Nanobody swaps against a cell wall hydrolase

A single aspartate is the only acidic residue in a patch of tyrosines, methionines and other mostly uncharged side chains on the target, a cell wall hydrolase. The binder is a nanobody with three variable loops, CDR1, CDR2 and CDR3. All structures and effects on binding here are a prediction model's presumably sensible guesses, and none has been measured.

Target sequence: MMGTALLCLAMNVYHEARGETMTGQYAVAHVVMNRVEDRRWPNDVCKVVKQRKSKTKCQFSWWCDGKSDRPKEEYAWYYAQMIATDVIKGNVPDFTGGSTHYHASNVKPYWADKMLYQGDFGTHYFFREYANFPLTK

Starting nanobody: QVQLQESGGGLVQPGGSLRLSCIASGRIDSIYYMGWFRQVPGKERTFVSGIFWDDDFEYYVNSVKGRFTISRDRAKNTVYLQMNSLKPEDTAVYYCAAHRRGRFKMYWGQGTQVTVSS

Structure prediction before any mutation:
Amino acid sequence: MMGTALLCLAMNVYHEARGETMTGQYAVAHVVMNRVEDRRWPNDVCKVVKQRKSKTKCQFSWWCDGKSDRPKEEYAWYYAQMIATDVIKGNVPDFTGGSTHYHASNVKPYWADKMLYQGDFGTHYFFREYANFPLTK
Amino acid sequence: QVQLQESGGGLVQPGGSLRLSCIASGRIDSIYYMGWFRQVPGKERTFVSGIFWDDDFEYYVNSVKGRFTISRDRAKNTVYLQMNSLKPEDTAVYYCAAHRRGRFKMYWGQGTQVTVSS
């Protein structure tokens, strides 16, 4: 049985990363948890996952894209749940260096030059903000 | 089920080296992660190093980077921890851990003692 935070994290892993290596999927899960611990984001897993940028745009686009969120790929959904469990229980600790942002290797978001690169995990580049920025949570 | 057996612990002087081994047996075909944790009496077990089996991604707690190396032998279903430049603060019971697809819990070995003292 899965609690609300676990379900939200698993849904995000499924939709954001189900085609990635296990390393990439764990990394995406850790970004959510790192945001929860960062004062600039909500301190609740589901609020982080469902956070909006605007009325029609979300931090994670699958939440706002108007399509069914139901996980249709059974094995990928099962693996997403396992990964979320491990991350919430601390069985696989954060290896992303506290990353709060990531982007696919084939895009150039404006914020990437302003953040600290932490590594490649799967096919994505991961970043965190500088520690000396004002607290925003 | 997965059974894990650690070996290679012992007593060593500061600056010395040890190589820990962990052999996995049982339902090992679905293992995707193995790692090492350590525990000092009266404290929580803490992460040392891990490796993901699908892409061999290795990672380490900061206090051991550059001194410890995790590796594996796919044919023997064995993971190793090469520990160089050992310090007294590395003294602990070292536990092997594994996670496999299809289970929500981590499997643990019995532990092997590492003692670093002069």

Residues are numbered sequentially along each chain, without an antibody numbering scheme. Every swap is in the binder, and each variant is compared with the parent sequence, the best design up to that point.

The first variant, D54K+G102A+M106Q, underperforms in silico. It reverses a charge in CDR2, while in CDR3 it adds a methyl group to a flexible glycine and trades methionine for a polar amide. Neither it nor the starting nanobody is placed reliably on the target, so contacts cannot explain the result.

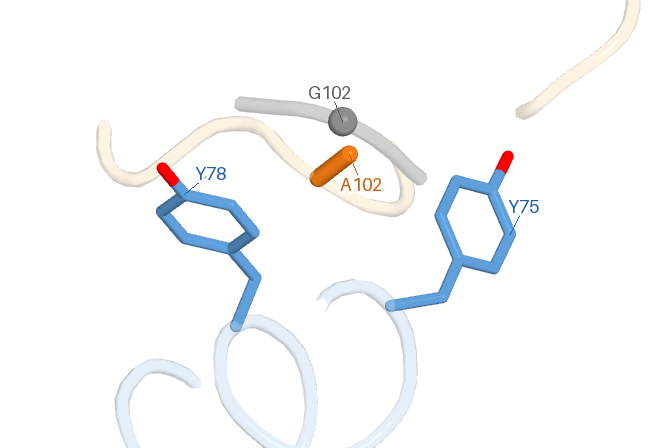
G102A near target Y75 and Y78, with the old binder overlaid on the new pose, the old side chain in gray, the new in orange and target residues in blue. The close-ups each come from a single predicted structure, whose polar contacts are dashed; the text counts only contacts that most of the models share.

F104D is predicted to bind more weakly. A large aromatic ring in CDR3 becomes a short carboxylate. Losing hydrophobic surface is a possible cause, though there is no dependable structure to check this against.

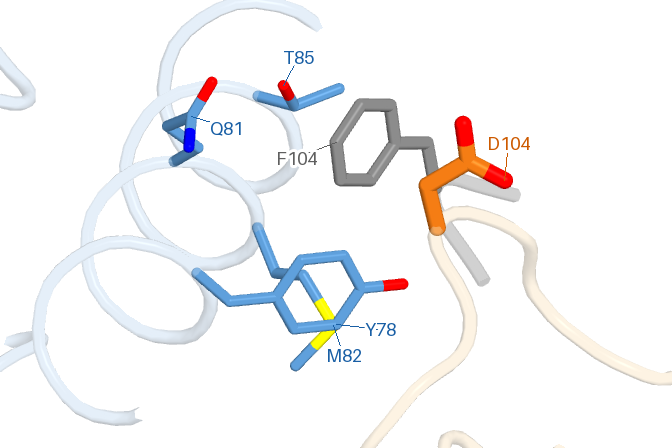
F104D with target Y78, Q81, M82 and T85.

Y32G+D54I+R101H comes out behind in the prediction. It strips a ring from CDR1, makes an acidic CDR2 position hydrophobic and puts a mostly neutral histidine in CDR3. The docking remains uncertain, and no single swap can be blamed.

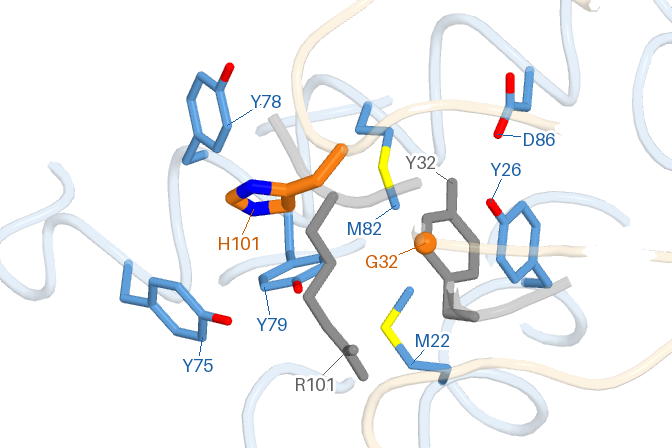
R101H and Y32G among target M22, Y26, Y75, Y78, Y79, M82 and D86.

With F52T+D54I+G102I, affinity is expected to fall. All three new side chains, two in CDR2 and one in CDR3, branch close to the backbone. That could restrict the shapes of the loops, but no trustworthy pose supports the idea.

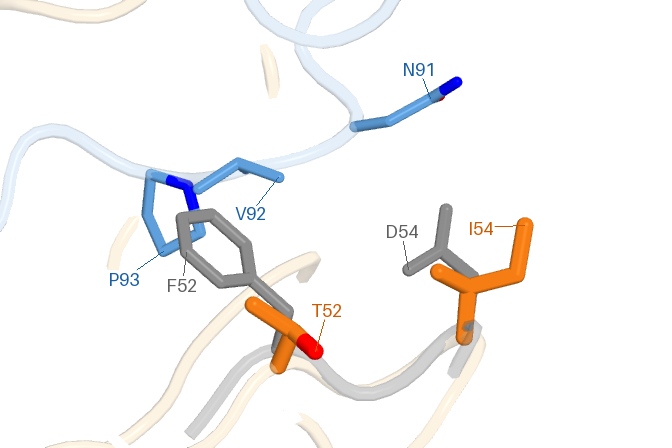
F52T and D54I near target N91, V92 and P93, with the old binder overlaid on the new pose.

F57K is predicted to destabilize the complex. Because it is a lone swap, it suggests that this CDR2 position suits an aromatic ring better than a flexible, positively charged chain, although its partners are unresolved.

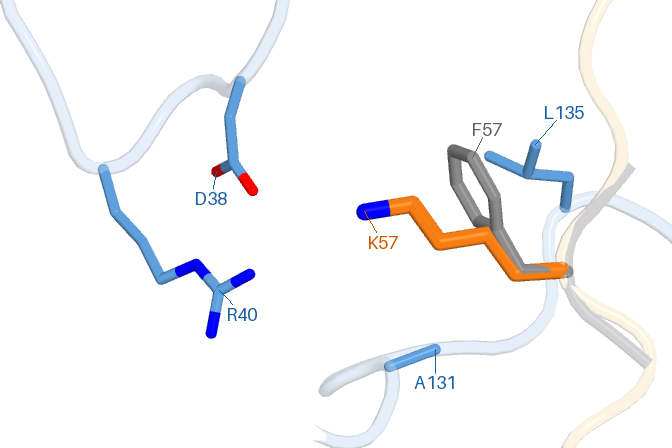
F57K near target D38, R40, A131 and L135, with the old binder superimposed on the new pose.

F52Q underperforms the parent sequence in silico. Glutamine keeps some of the bulk of this CDR2 phenylalanine but is costlier to bury. The geometry is too uncertain to show whether that is the reason.

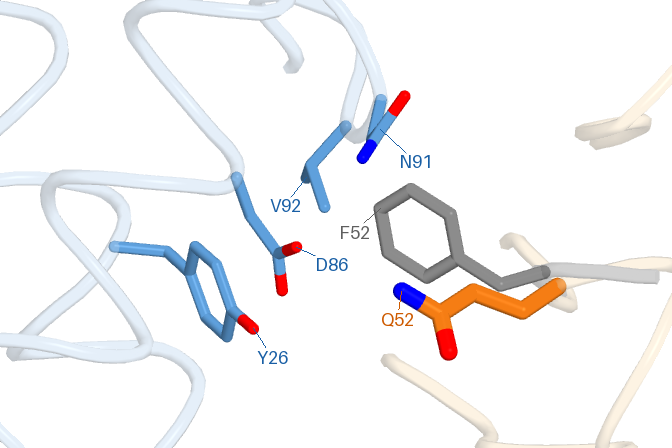
F52Q near target Y26, D86, N91 and V92, with the old binder overlaid on the new pose.

Y33E+Y59G+R103K is expected to reduce affinity. CDR1 and CDR2 each lose a tyrosine, while CDR3 exchanges one positive residue for another. The lost rings are the larger chemical change, but there are no reliable contacts to interpret.

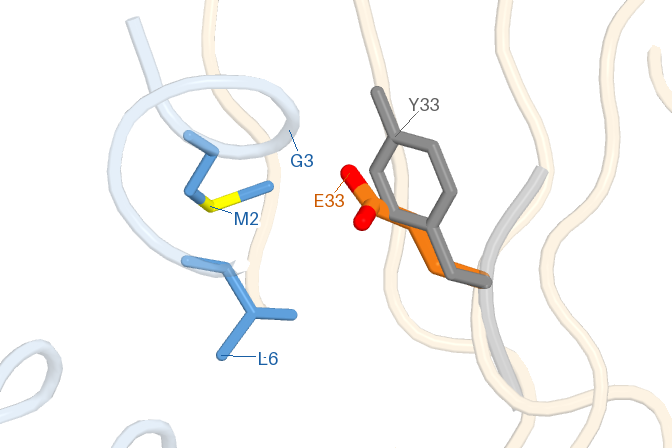
Y33E near target M2, G3 and L6, with the old binder superimposed on the new pose.

For D54N+F57L+R103H, the prediction is weaker binding. Charges in CDR2 and CDR3 give way to largely neutral groups, and position 57 stays hydrophobic but loses its ring. The nanobody still has no settled position on the target.

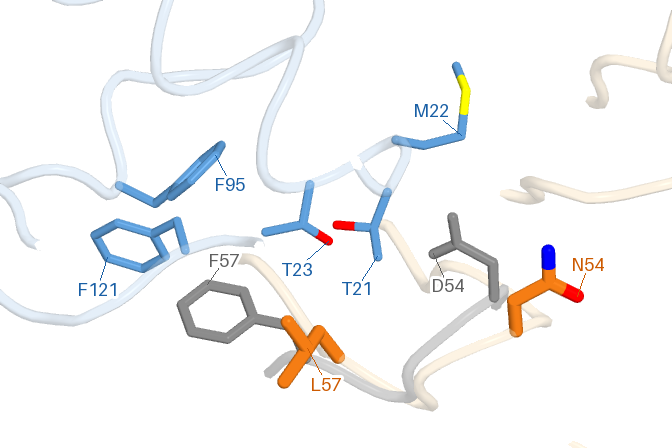
F57L and D54N with target T21, M22, T23, F95 and F121.

F52I+D55W+F104Y falls behind in the prediction. CDR2 loses one aromatic residue and gains a larger one in place of an acid, and the CDR3 ring acquires a hydroxyl. No credible pose emerges, and the starting nanobody remains the parent sequence.

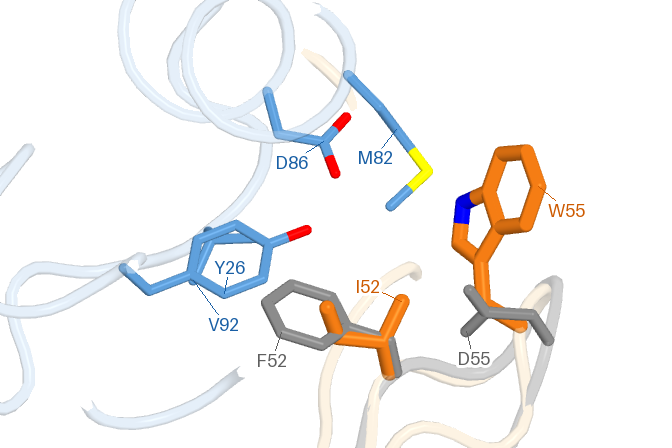
F52I and D55W near target Y26, M82, D86 and V92, with the old binder overlaid on the new pose.

R101F is predicted to bind far more tightly. The complex now has a well-defined pose, in which the new CDR3 phenylalanine rests against target Y75, Y78 and Y79. These tyrosines lie on neighboring turns of a helix and form an aromatic cluster. A rigid, nonpolar ring plausibly fits there without the cost of pulling a charged, flexible arginine out of water. R101F is carried forward.

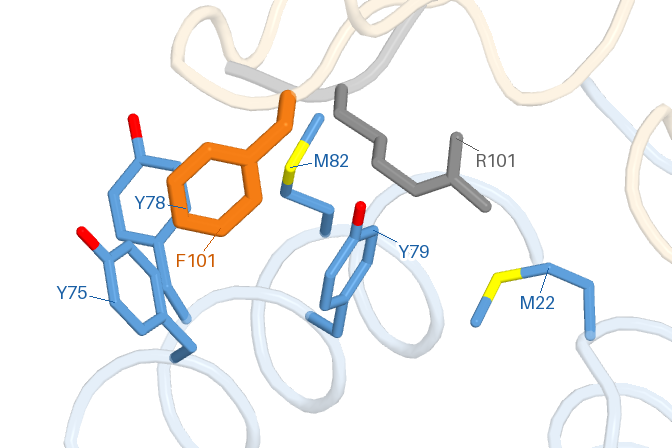
R101F with target M22, Y75, Y78, Y79 and M82.

D55Y underperforms the new parent sequence by a wide margin in silico. In CDR2, binder D55 hydrogen-bonds to target T21 and T23 and sits against T21. With tyrosine there, the prediction loses its reliable pose. A compact carboxylate is a good acceptor for threonine hydroxyls, and the much longer tyrosine probably cannot reproduce that geometry. D55 stays.

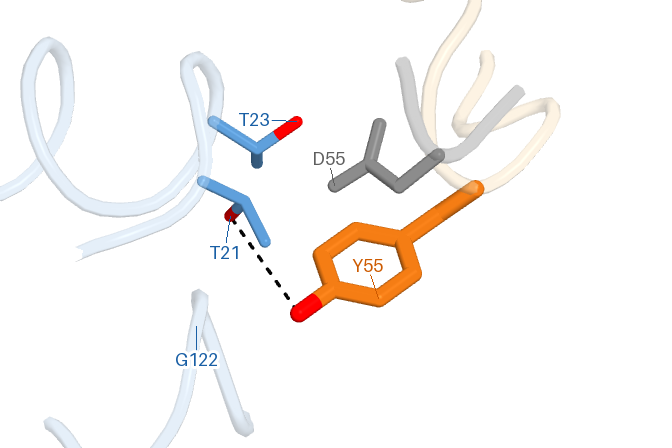
D55Y with target T21, T23 and G122.

F104D, now made alongside F101, is expected to reduce affinity sharply. Binder F104 lies along the target helix, touching Y78, Q81, M82 and T85, whereas the aspartate variant cannot be docked with confidence. The likely problem is that a broad nonpolar contact gives way to a charge with no complementary partner among those residues. The swap is thus disfavored in both backgrounds.

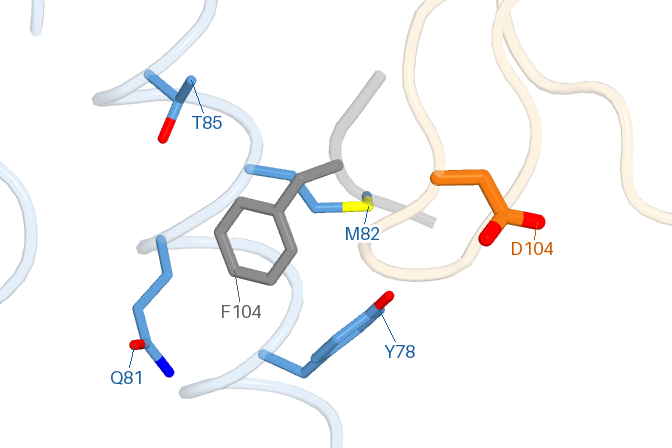
F104D beside target Y78, Q81, M82 and T85.

Y32R is predicted to stabilize the complex greatly. The old CDR1 tyrosine touches target M22, Y26, Y79 and M82. Arginine keeps the contacts with M22, Y79 and M82, hydrogen-bonds to Y26 and forms a salt bridge with D86, the site's lone acid. Its hydrocarbon stem and charged tip seem to suit this border between nonpolar and polar surface.

The neighbors adjust as well. Binder Y33 now touches target M22 and D86 and hydrogen-bonds to the latter, while binder H99 loses its contact and hydrogen bond with D86. The gain may therefore reflect the whole rearrangement. Y32R joins the parent sequence.

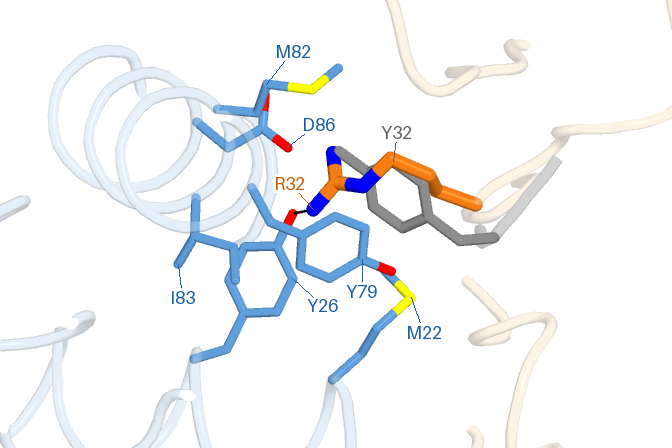
Y32R with target M22, Y26, Y79, M82, I83 and D86.

H99R comes out far behind in the prediction. At this CDR3 position, arginine keeps histidine's contact with target M82 and adds a salt bridge to target D86. Binder R32, however, loses its own bridge to D86, its hydrogen bond to target Y26 and its contact with M82. The two arginines appear to compete for one carboxylate, so an interaction that looks attractive alone displaces a larger network. H99 is retained.

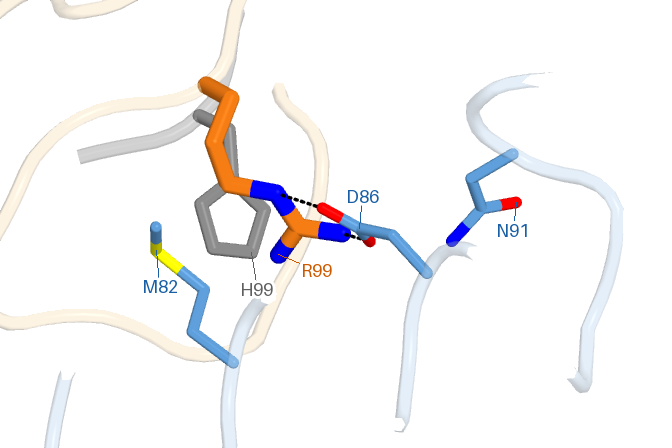
H99R with target M82, D86 and N91.

R32I+R100A+M106L outperforms the parent sequence in silico. Binder I32 still touches target M22, Y79 and M82, but gives up the salt bridge and the hydrogen bond to Y26. Binder H99 recovers its hydrogen bond to target D86. In CDR3, position 100 only grazes target M82 before and after, and leucine at 106 meets target N91 as methionine does. Binder Y33, F52 and F101 lose contact with target M22, V92 and M82, respectively.

These contacts do not readily explain the gain, and none of the swaps is tested alone. They do suggest that the salt bridge is dispensable when position 32 keeps its nonpolar contacts and D86 has other partners. All three swaps are kept.

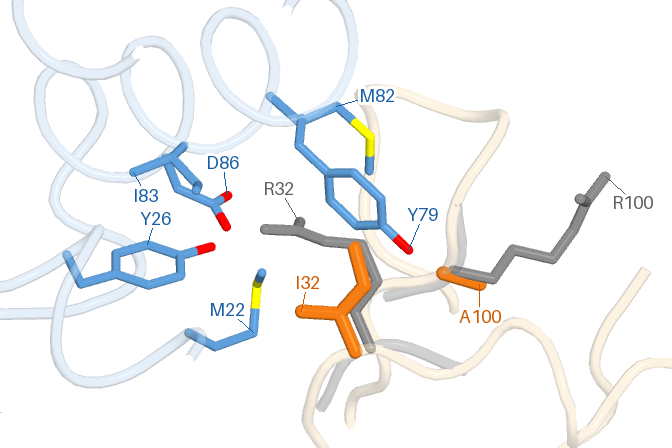
R32I and R100A with target M22, Y26, Y79, M82, I83 and D86.

The best design overall is this variant, Y32I+R100A+R101F+M106L relative to the start. It has a confidently modelled interface and is predicted to bind far more tightly than the starting nanobody.

Final sequence: QVQLQESGGGLVQPGGSLRLSCIASGRIDSIIYMGWFRQVPGKERTFVSGIFWDDDFEYYVNSVKGRFTISRDRAKNTVYLQMNSLKPEDTAVYYCAAHAFGRFKLYWGQGTQVTVSS

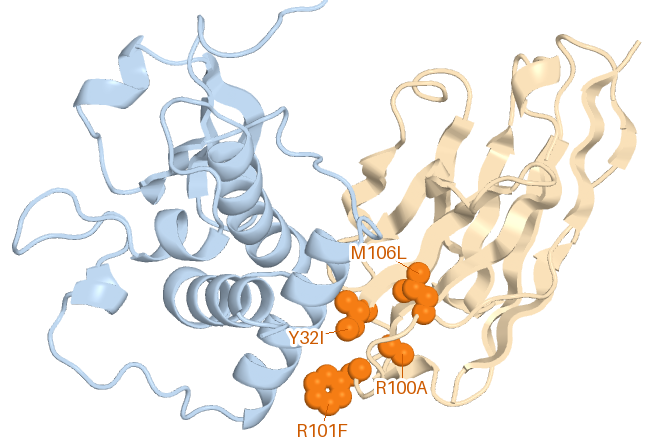
The whole final complex, with the target in pale blue, the binder in pale orange and side chains that differ from the start as orange spheres.

Against this target, the predictions favor aromatic rings along the helix that carries Y78 and M82. Binder F101 meets the tyrosine cluster and F104 covers the adjoining stretch, and single swaps support both. Between them, the backbone of G102 hydrogen-bonds to target Y78. Binder position 32 favors a side chain that reaches target M22, Y79 and M82, with arginine preferred to tyrosine and isoleucine serving in the best combination.

A second hydrophobic area, which includes target V92, P93, F95 and F121, is covered in the final model by binder F47, F52, F57 and Y59, although the evidence for each ring is thinner. The favored polar contacts are a short acceptor at binder position 55 for target T23, and hydrogen bonds from binder Y33 and H99 to target D86. The predictions argue against an acid at 104, a bulky ring at 55, polar replacements for the rings at 52 and 57, arginine at 101, and a second arginine crowding the target's lone aspartate.